# Fitting a nanobody to a helical face of Emticicia ferredoxin

How do you grip a helical surface where charged and nonpolar side chains lie side by side? Covering the nonpolar ones pays, but stripping water from a charge is costly unless it finds a partner. That is the problem posed by our target, a ferredoxin from Emticicia.

Here is the target: MIPQKYQACIDACADCIVACKDASTEDLKEDDIEMMARSIKLDHDCAAVCILAMQSMASDSELVKQICKLCVEVCTICAEECDKYDYMEQCKICSEACRKCAIECAKM

And here is our starting nanobody: QVQLQESGGGLVQAGGSLRLSCAASGRTSSLKSMAWFRQTPGKEREFVAAIYWRGNLTLYADSVKGRLTISRGNAKNTVSLQMNVLKPDDTAVYYCAASESFLVNDVDYWGQGTQVTVSS

Predicted structure:
Amino acid sequence: MIPQKYQACIDACADCIVACKDASTEDLKEDDIEMMARSIKLDHDCAAVCILAMQSMASDSELVKQICKLCVEVCTICAEECDKYDYMEQCKICSEACRKCAIECAKM
Amino acid sequence: QVQLQESGGGLVQAGGSLRLSCAASGRTSSLKSMAWFRQTPGKEREFVAAIYWRGNLTLYADSVKGRLTISRGNAKNTVSLQMNVLKPDDTAVYYCAASESFLVNDVDYWGQGTQVTVSS
């Protein structure tokens, strides 16, 4: 059974993964992909770290705290980059999901 | 080393408000967050609120949500805790904390504490 203490963080990471993958996919449709390049790369980094965090929490890994420290940092960086493009719906949603995920990971 | 100085504690009637402040000095460049903890006699220190410099992220203990607000102060490396609708259960020594980590329980530096007393 997944420890109850992780459930809010797992849920936030799941939402963040979806939002980041959607944002990166939608950003590739923009005419100026070079403008979006850093955001797209950070979305992928953020999703990857959130997946790792969920896996570590589901297994009650010895490394949960270390992984969550990285997750806070990458989600915060990703959210700051997405905020530059908050006029795009996918970027606004991604920034909000990344911030919530960072908050939940910081509690670990 | 980092030094933390709290101020703003005191006596207040239930339902009232106080504003705590904490200033960090010394080698502050490695700090990632500042926070408030509190302790009542006979109990362990409990987390109250934290703020992270990056992204302006704030965290609150469930017991204080909606009544207490942590924010950056006007001066660099300062935080304040606005405490509203105070209850006698909020009576405690409030400690400023600072951390070089992103986790709220990884406290590297503590202040000396300031007493908050809420009378019924």

Every structure and verdict here is computed, not measured. Numbering is sequential along each chain, with no antibody scheme. Each round modifies the best design so far, which we call the reference. We begin without a reliable model of how the nanobody docks.

## Round 1

Looking at arginine in place of the binder's Leu57, in CDR2, the predicted verdict is unfavorable. A nonpolar side chain becomes long and charged, but neither version docks convincingly, so contacts cannot tell us why.

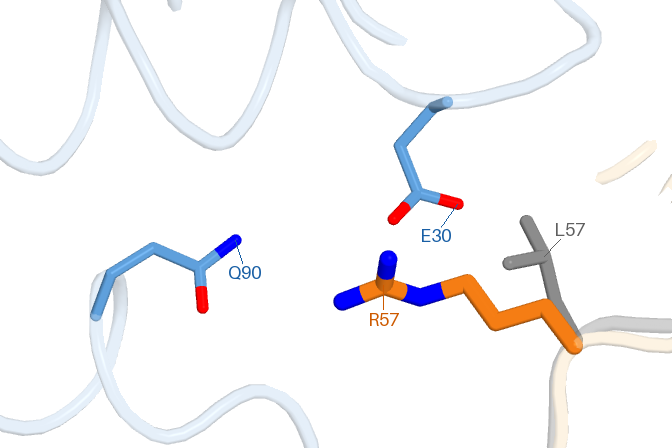
Arginine (orange) in place of Leu57 (gray), with target Glu30 and Gln90 (blue) and the old binder laid onto the new pose. These views use one predicted model apiece and draw its polar contacts as dashes; the description keeps to bonds found in a majority of the models.

## Round 2

It seems that serine in place of Arg54, glutamate in place of Phe102 and tyrosine in place of Leu103 are together unfavorable to predicted binding. CDR2 loses a positive charge and CDR3 becomes more polar. With the docking still uncertain, we cannot assign blame.

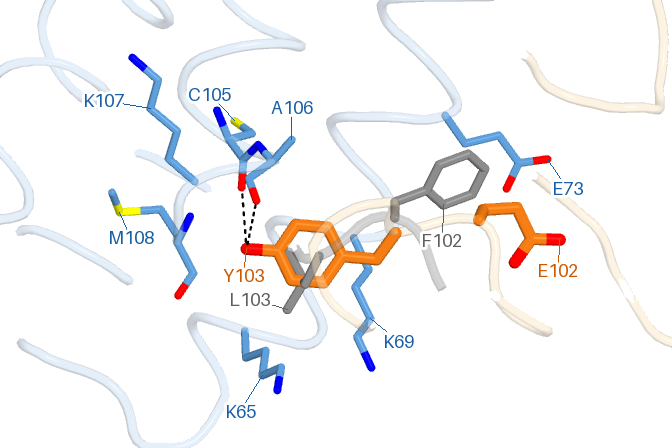
Tyrosine in place of Leu103 and glutamate in place of Phe102, with target Lys65, Lys69, Glu73 and Met108.

## Round 3

Now take methionine in place of Tyr52, isoleucine in place of Leu57 and tyrosine in place of Val104. The expected effect on affinity: detrimental. Again we have no trustworthy contacts, and the starting design remains the reference.

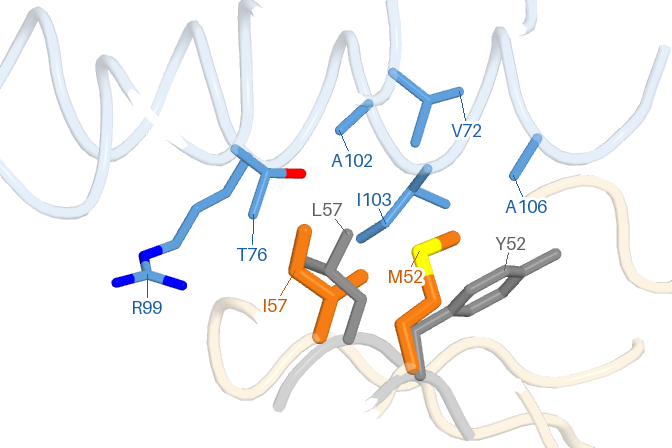
Isoleucine in place of Leu57 and methionine in place of Tyr52, with target Val72, Thr76, Arg99 and Ile103.

## Round 4

With isoleucine alone installed in place of Leu57, the nanobody is predicted to prove a far superior binder. A credible complex appears, with Ile57 against the target's Thr76 and Arg99. Isoleucine branches nearer the backbone than leucine, so shape is the likely reason. We carry it forward, and infer that its companions in round 3 masked its benefit.

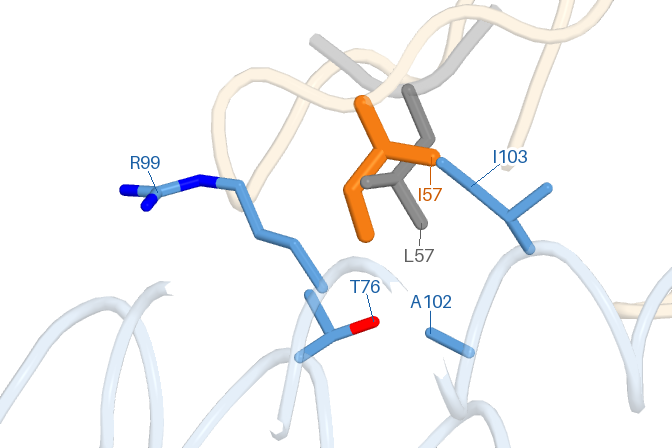
Isoleucine in place of Leu57, with target Thr76, Arg99, Ala102 and Ile103.

## Round 5

Next comes the variant with threonine in place of Arg54 and glutamate in place of Asp106. Predicted verdict: an impaired binder. Arg54 forms a salt bridge with the target's Glu80, whereas neutral threonine rests on Thr76 and Ile77. In CDR3, Asp106 pairs with target Lys65 and Lys69, but glutamate keeps only Lys69. Either lost pairing could matter.

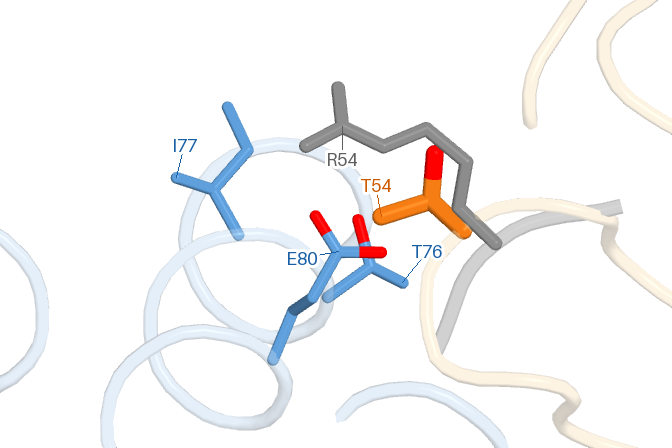
Threonine in place of Arg54, with target Thr76, Ile77 and Glu80.

## Round 6

When leucine in place of Ile57 and glycine in place of Ser101 enter the reference, predicted binding declines. Residue 57 shifts from the target's Thr76 and Arg99 to Ala102 and Ile103, and residue 101 stops grazing Lys69. Elsewhere, binder Arg54 leans on Ile77 instead of Glu80 and nears the target's like-charged Arg38, while binder Leu59 loses Lys107 and Asp106 loses Lys65. The whole interface appears to slip.

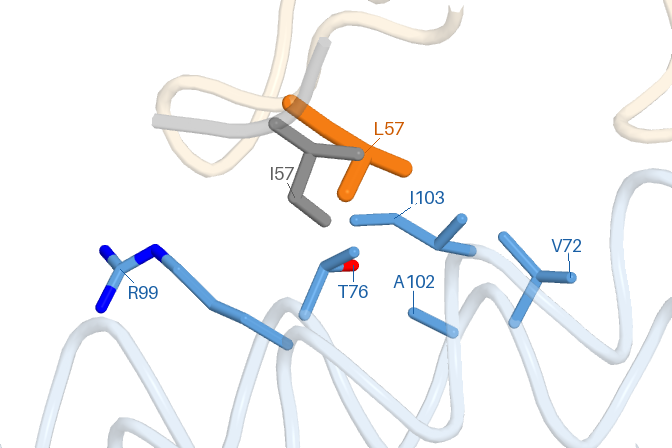
Leucine in place of Ile57, with target Thr76, Arg99, Ala102 and Ile103.

## Round 7

Looking at lysine in place of Leu103, arginine in place of Val104 and leucine in place of Asp106, the computed verdict is strongly unfavorable. In the reference, Leu103 nestles among target Lys65, Lys69, Ala106 and Met108, and Val104 makes a backbone-to-backbone hydrogen bond with Ala106. The variant has no dependable docking. Adding positive charges beside those lysines, while removing their acidic partner, probably causes repulsion.

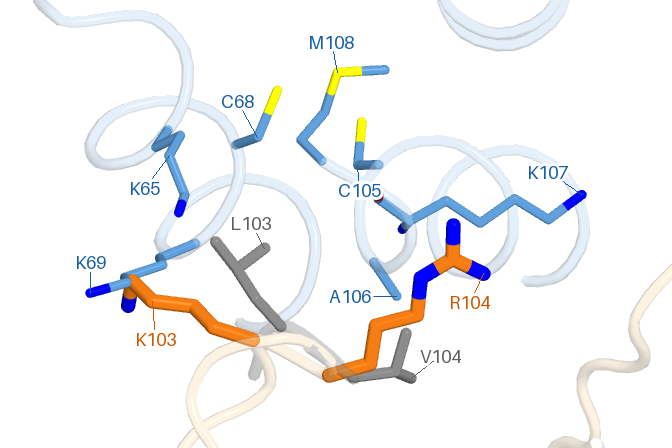
Lysine in place of Leu103 and arginine in place of Val104, laid onto the earlier pose, with target Lys65, Lys69, Ala106 and Met108.

## Round 8

It seems that threonine in place of Ser101, with glycine in place of Val104, is very unfavorable to modelled binding. The complex becomes uncertain. Ser101 only brushes the target's Lys69, so suspicion falls on glycine, which removes valine's packing on target Ala106 and may loosen the hydrogen-bonded backbone. Still, the pair is tested together.

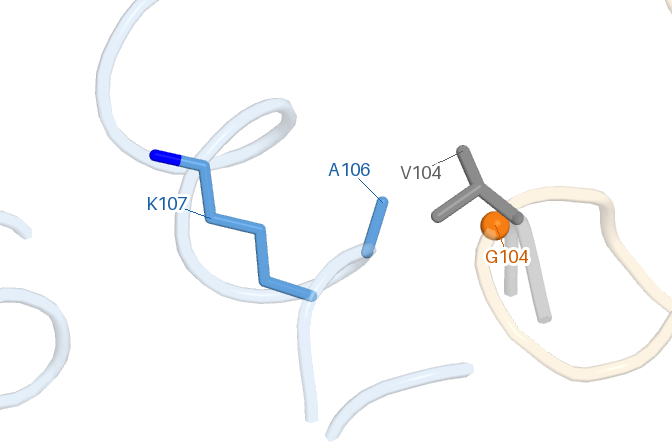
Glycine in place of Val104, with target Ala106 and Lys107.

## Round 9

Consider leucine in place of Trp53, tyrosine in place of Phe102 and tyrosine in place of Asn105. The predicted effect on affinity: severely detrimental. Beforehand, Trp53 makes no lasting contact, Phe102 lies on target Val72 and Glu73, and Asn105 skims Lys107. Afterward there is no reliable structure to reveal which replacement is responsible.

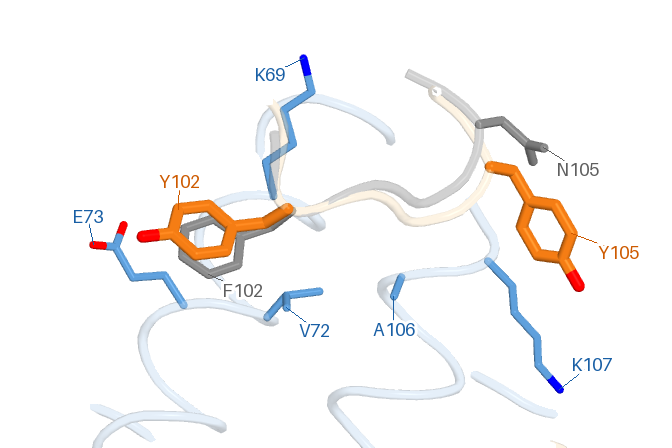
Tyrosines in place of Phe102 and Asn105, with target Val72, Glu73 and Lys107.

## Round 10

With valine in place of Tyr52 and tryptophans in place of Leu59 and Leu103, we expect a far inferior binder. In the reference, Tyr52 covers target Val72 and Ala106, and Leu59 meets Ile103 and Lys107. The variant finds no settled position, perhaps because bulky indole rings cannot fit where the leucines already pack.

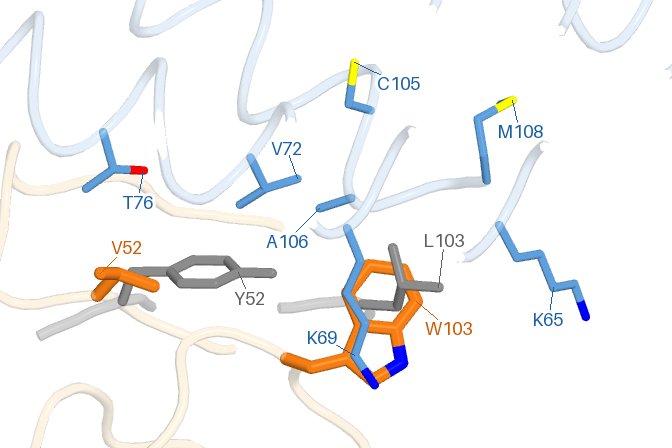
Tryptophan in place of Leu103 and valine in place of Tyr52, with target Lys65, Lys69, Val72 and Ala106.

## Round 11

Here is the variant with valine in place of Leu59 and histidine in place of Phe102. Computed verdict: a greatly impaired binder, with no convincing docking. Valine may fall short of the target's Ile103, and histidine offers target Val72 a smaller, more polar ring. We cannot separate those effects.

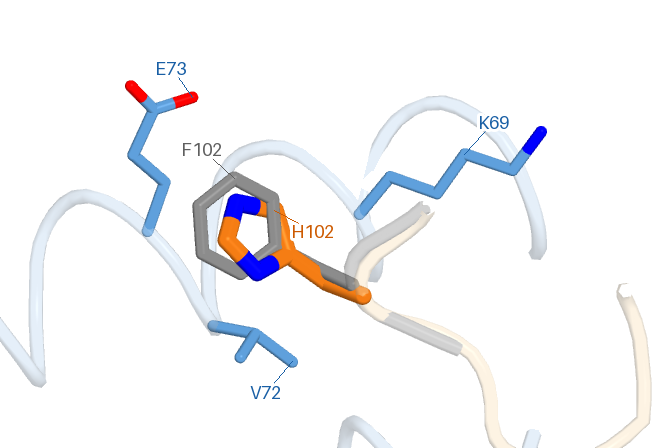
Histidine in place of Phe102, with target Lys69, Val72 and Glu73.

## Round 12

When glutamate is introduced in place of Leu59, predicted binding declines sharply, and the docking becomes unreliable. You might expect an acid to suit the target's Lys107. But leucine lies against both that lysine and Ile103, so this spot probably calls for nonpolar packing and penalizes a buried carboxylate.

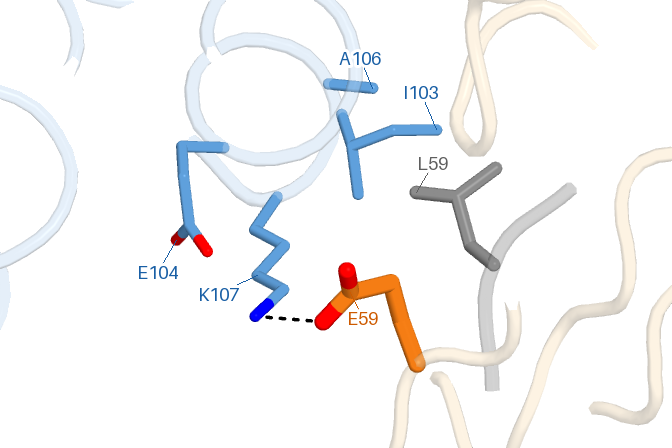
Glutamate in place of Leu59, with target Ile103, Glu104 and Lys107.

## Round 13

Looking at tyrosine in place of Phe102, the predicted verdict is about neutral. Either ring sits on target Val72 and Glu73, although binder Asp106 loses its salt bridge to Lys65. The hydroxyl seems tolerated, so it alone does not explain round 9. The reference keeps phenylalanine.

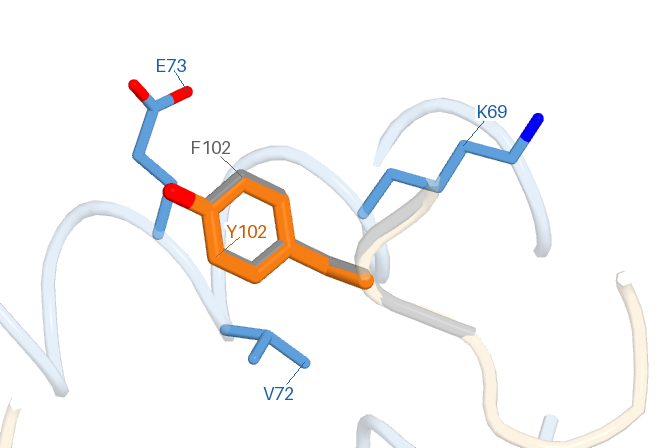
Tyrosine in place of Phe102, with target Lys69, Val72 and Glu73.

## Round 14

It seems that isoleucine in place of Tyr52, with glutamate in place of Asp106, is highly favorable to predicted binding. Both are carried forward. Where tyrosine packs on target Val72 and Ala106, isoleucine only grazes these and Thr76. Glutamate keeps the Lys69 salt bridge but not the one to Lys65.

Meanwhile, binder Arg54 switches its salt bridge from Glu80 to Glu73 and gains packing on Thr76 and Ile77. Perhaps a smaller residue 52 lets CDR2 resettle. Glutamate also appears in the unfavorable round 5, but neither replacement is tested alone.

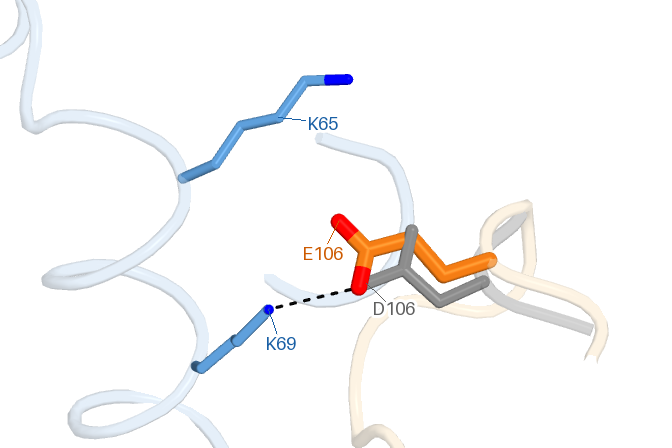
Glutamate in place of Asp106, with target Lys65 and Lys69.

## Round 15

Take isoleucine in place of Ser33, leucine in place of Trp53 and phenylalanine in place of Asn105. The expected effect on affinity: beneficial, so all three join the reference. Positions 33, in CDR1, and 53 make no persistent target contact before or after. Phe105 packs against the target's Lys107, which asparagine hardly reaches, plausibly covering its hydrocarbon stem.

Binder Ile52 also gains Ala102, Arg54 returns its salt bridge from Glu73 to Glu80, and Gly55 loses a backbone hydrogen bond to Glu80. Credit belongs to the set.

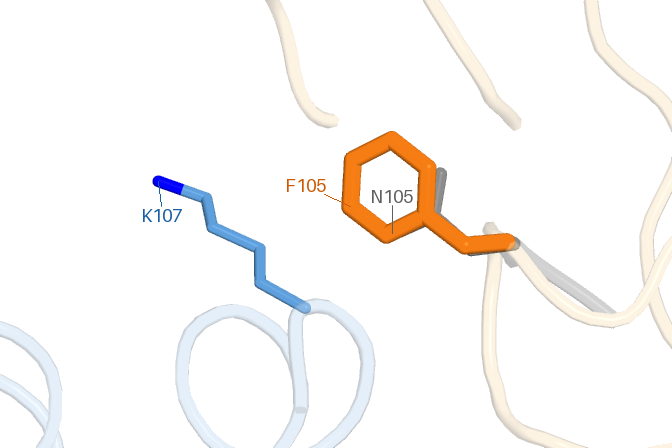
Phenylalanine in place of Asn105, with target Lys107.

## Round 16

With isoleucine in place of Arg54, alanine in place of Ile57 and leucine in place of Phe102, the binder is predicted to prove far inferior. Residue 54 keeps target Thr76 but loses Ile77 and the Glu80 salt bridge. Ile57 spans Thr76, Arg99 and Ile103, whereas alanine scarcely reaches Ile103. Binder Ile52 loses Ala102 as well. Leu102 retains Val72 and Glu73 and adds Lys69, so the CDR2 losses are the likelier cause.

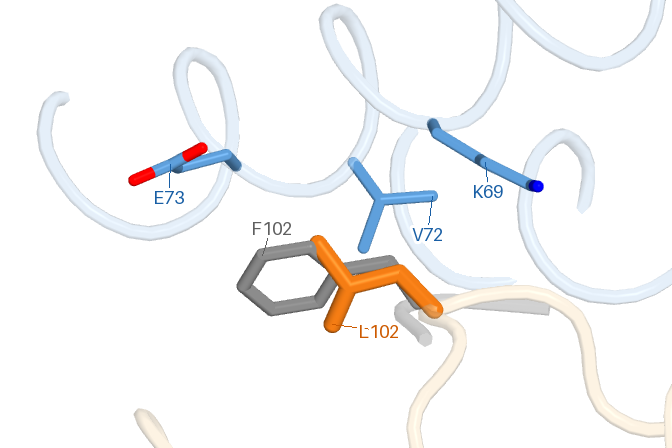
Leucine in place of Phe102, with target Lys69, Val72 and Glu73.

## What this target wants

Our best design comes from round 15, and is predicted to bind far better than the start: QVQLQESGGGLVQAGGSLRLSCAASGRTSSLKIMAWFRQTPGKEREFVAAIILRGNITLYADSVKGRLTISRGNAKNTVSLQMNVLKPDDTAVYYCAASESFLVFEVDYWGQGTQVTVSS

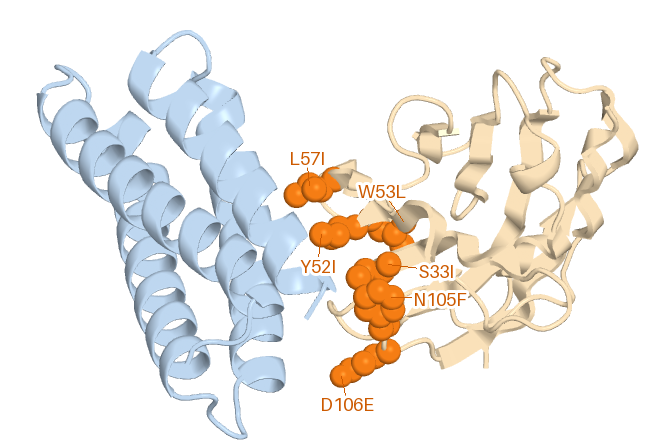
The final complex, with the target pale blue, the binder pale orange and side chains that differ from the start as orange spheres.

In CDR2, the predictions favor isoleucine at 57, against target Thr76, Arg99 and Ile103, and leucine at 59, against Ile103 and Lys107. Single replacements support both choices. Grouped replacements suggest isoleucine at 52, and arginine at 54 to pair with a target glutamate.

In CDR3, they favor phenylalanine or tyrosine at 102, over target Val72 and Glu73. More tentatively, they favor leucine at 103 beside Met108, valine at 104 with its backbone bonded to Ala106, phenylalanine at 105 on Lys107, and an acid at 106 facing Lys69.

What should you avoid? The predictions disfavor glutamate at 59 and leucine or arginine at 57. They also disfavor combinations that put positive charges at 103 and 104, crowd 59 and 103 with tryptophan, or trim away the side chains at 57 or 104. The modelled preference is for closely fitted nonpolar side chains, flanked by charges opposite to the target's own.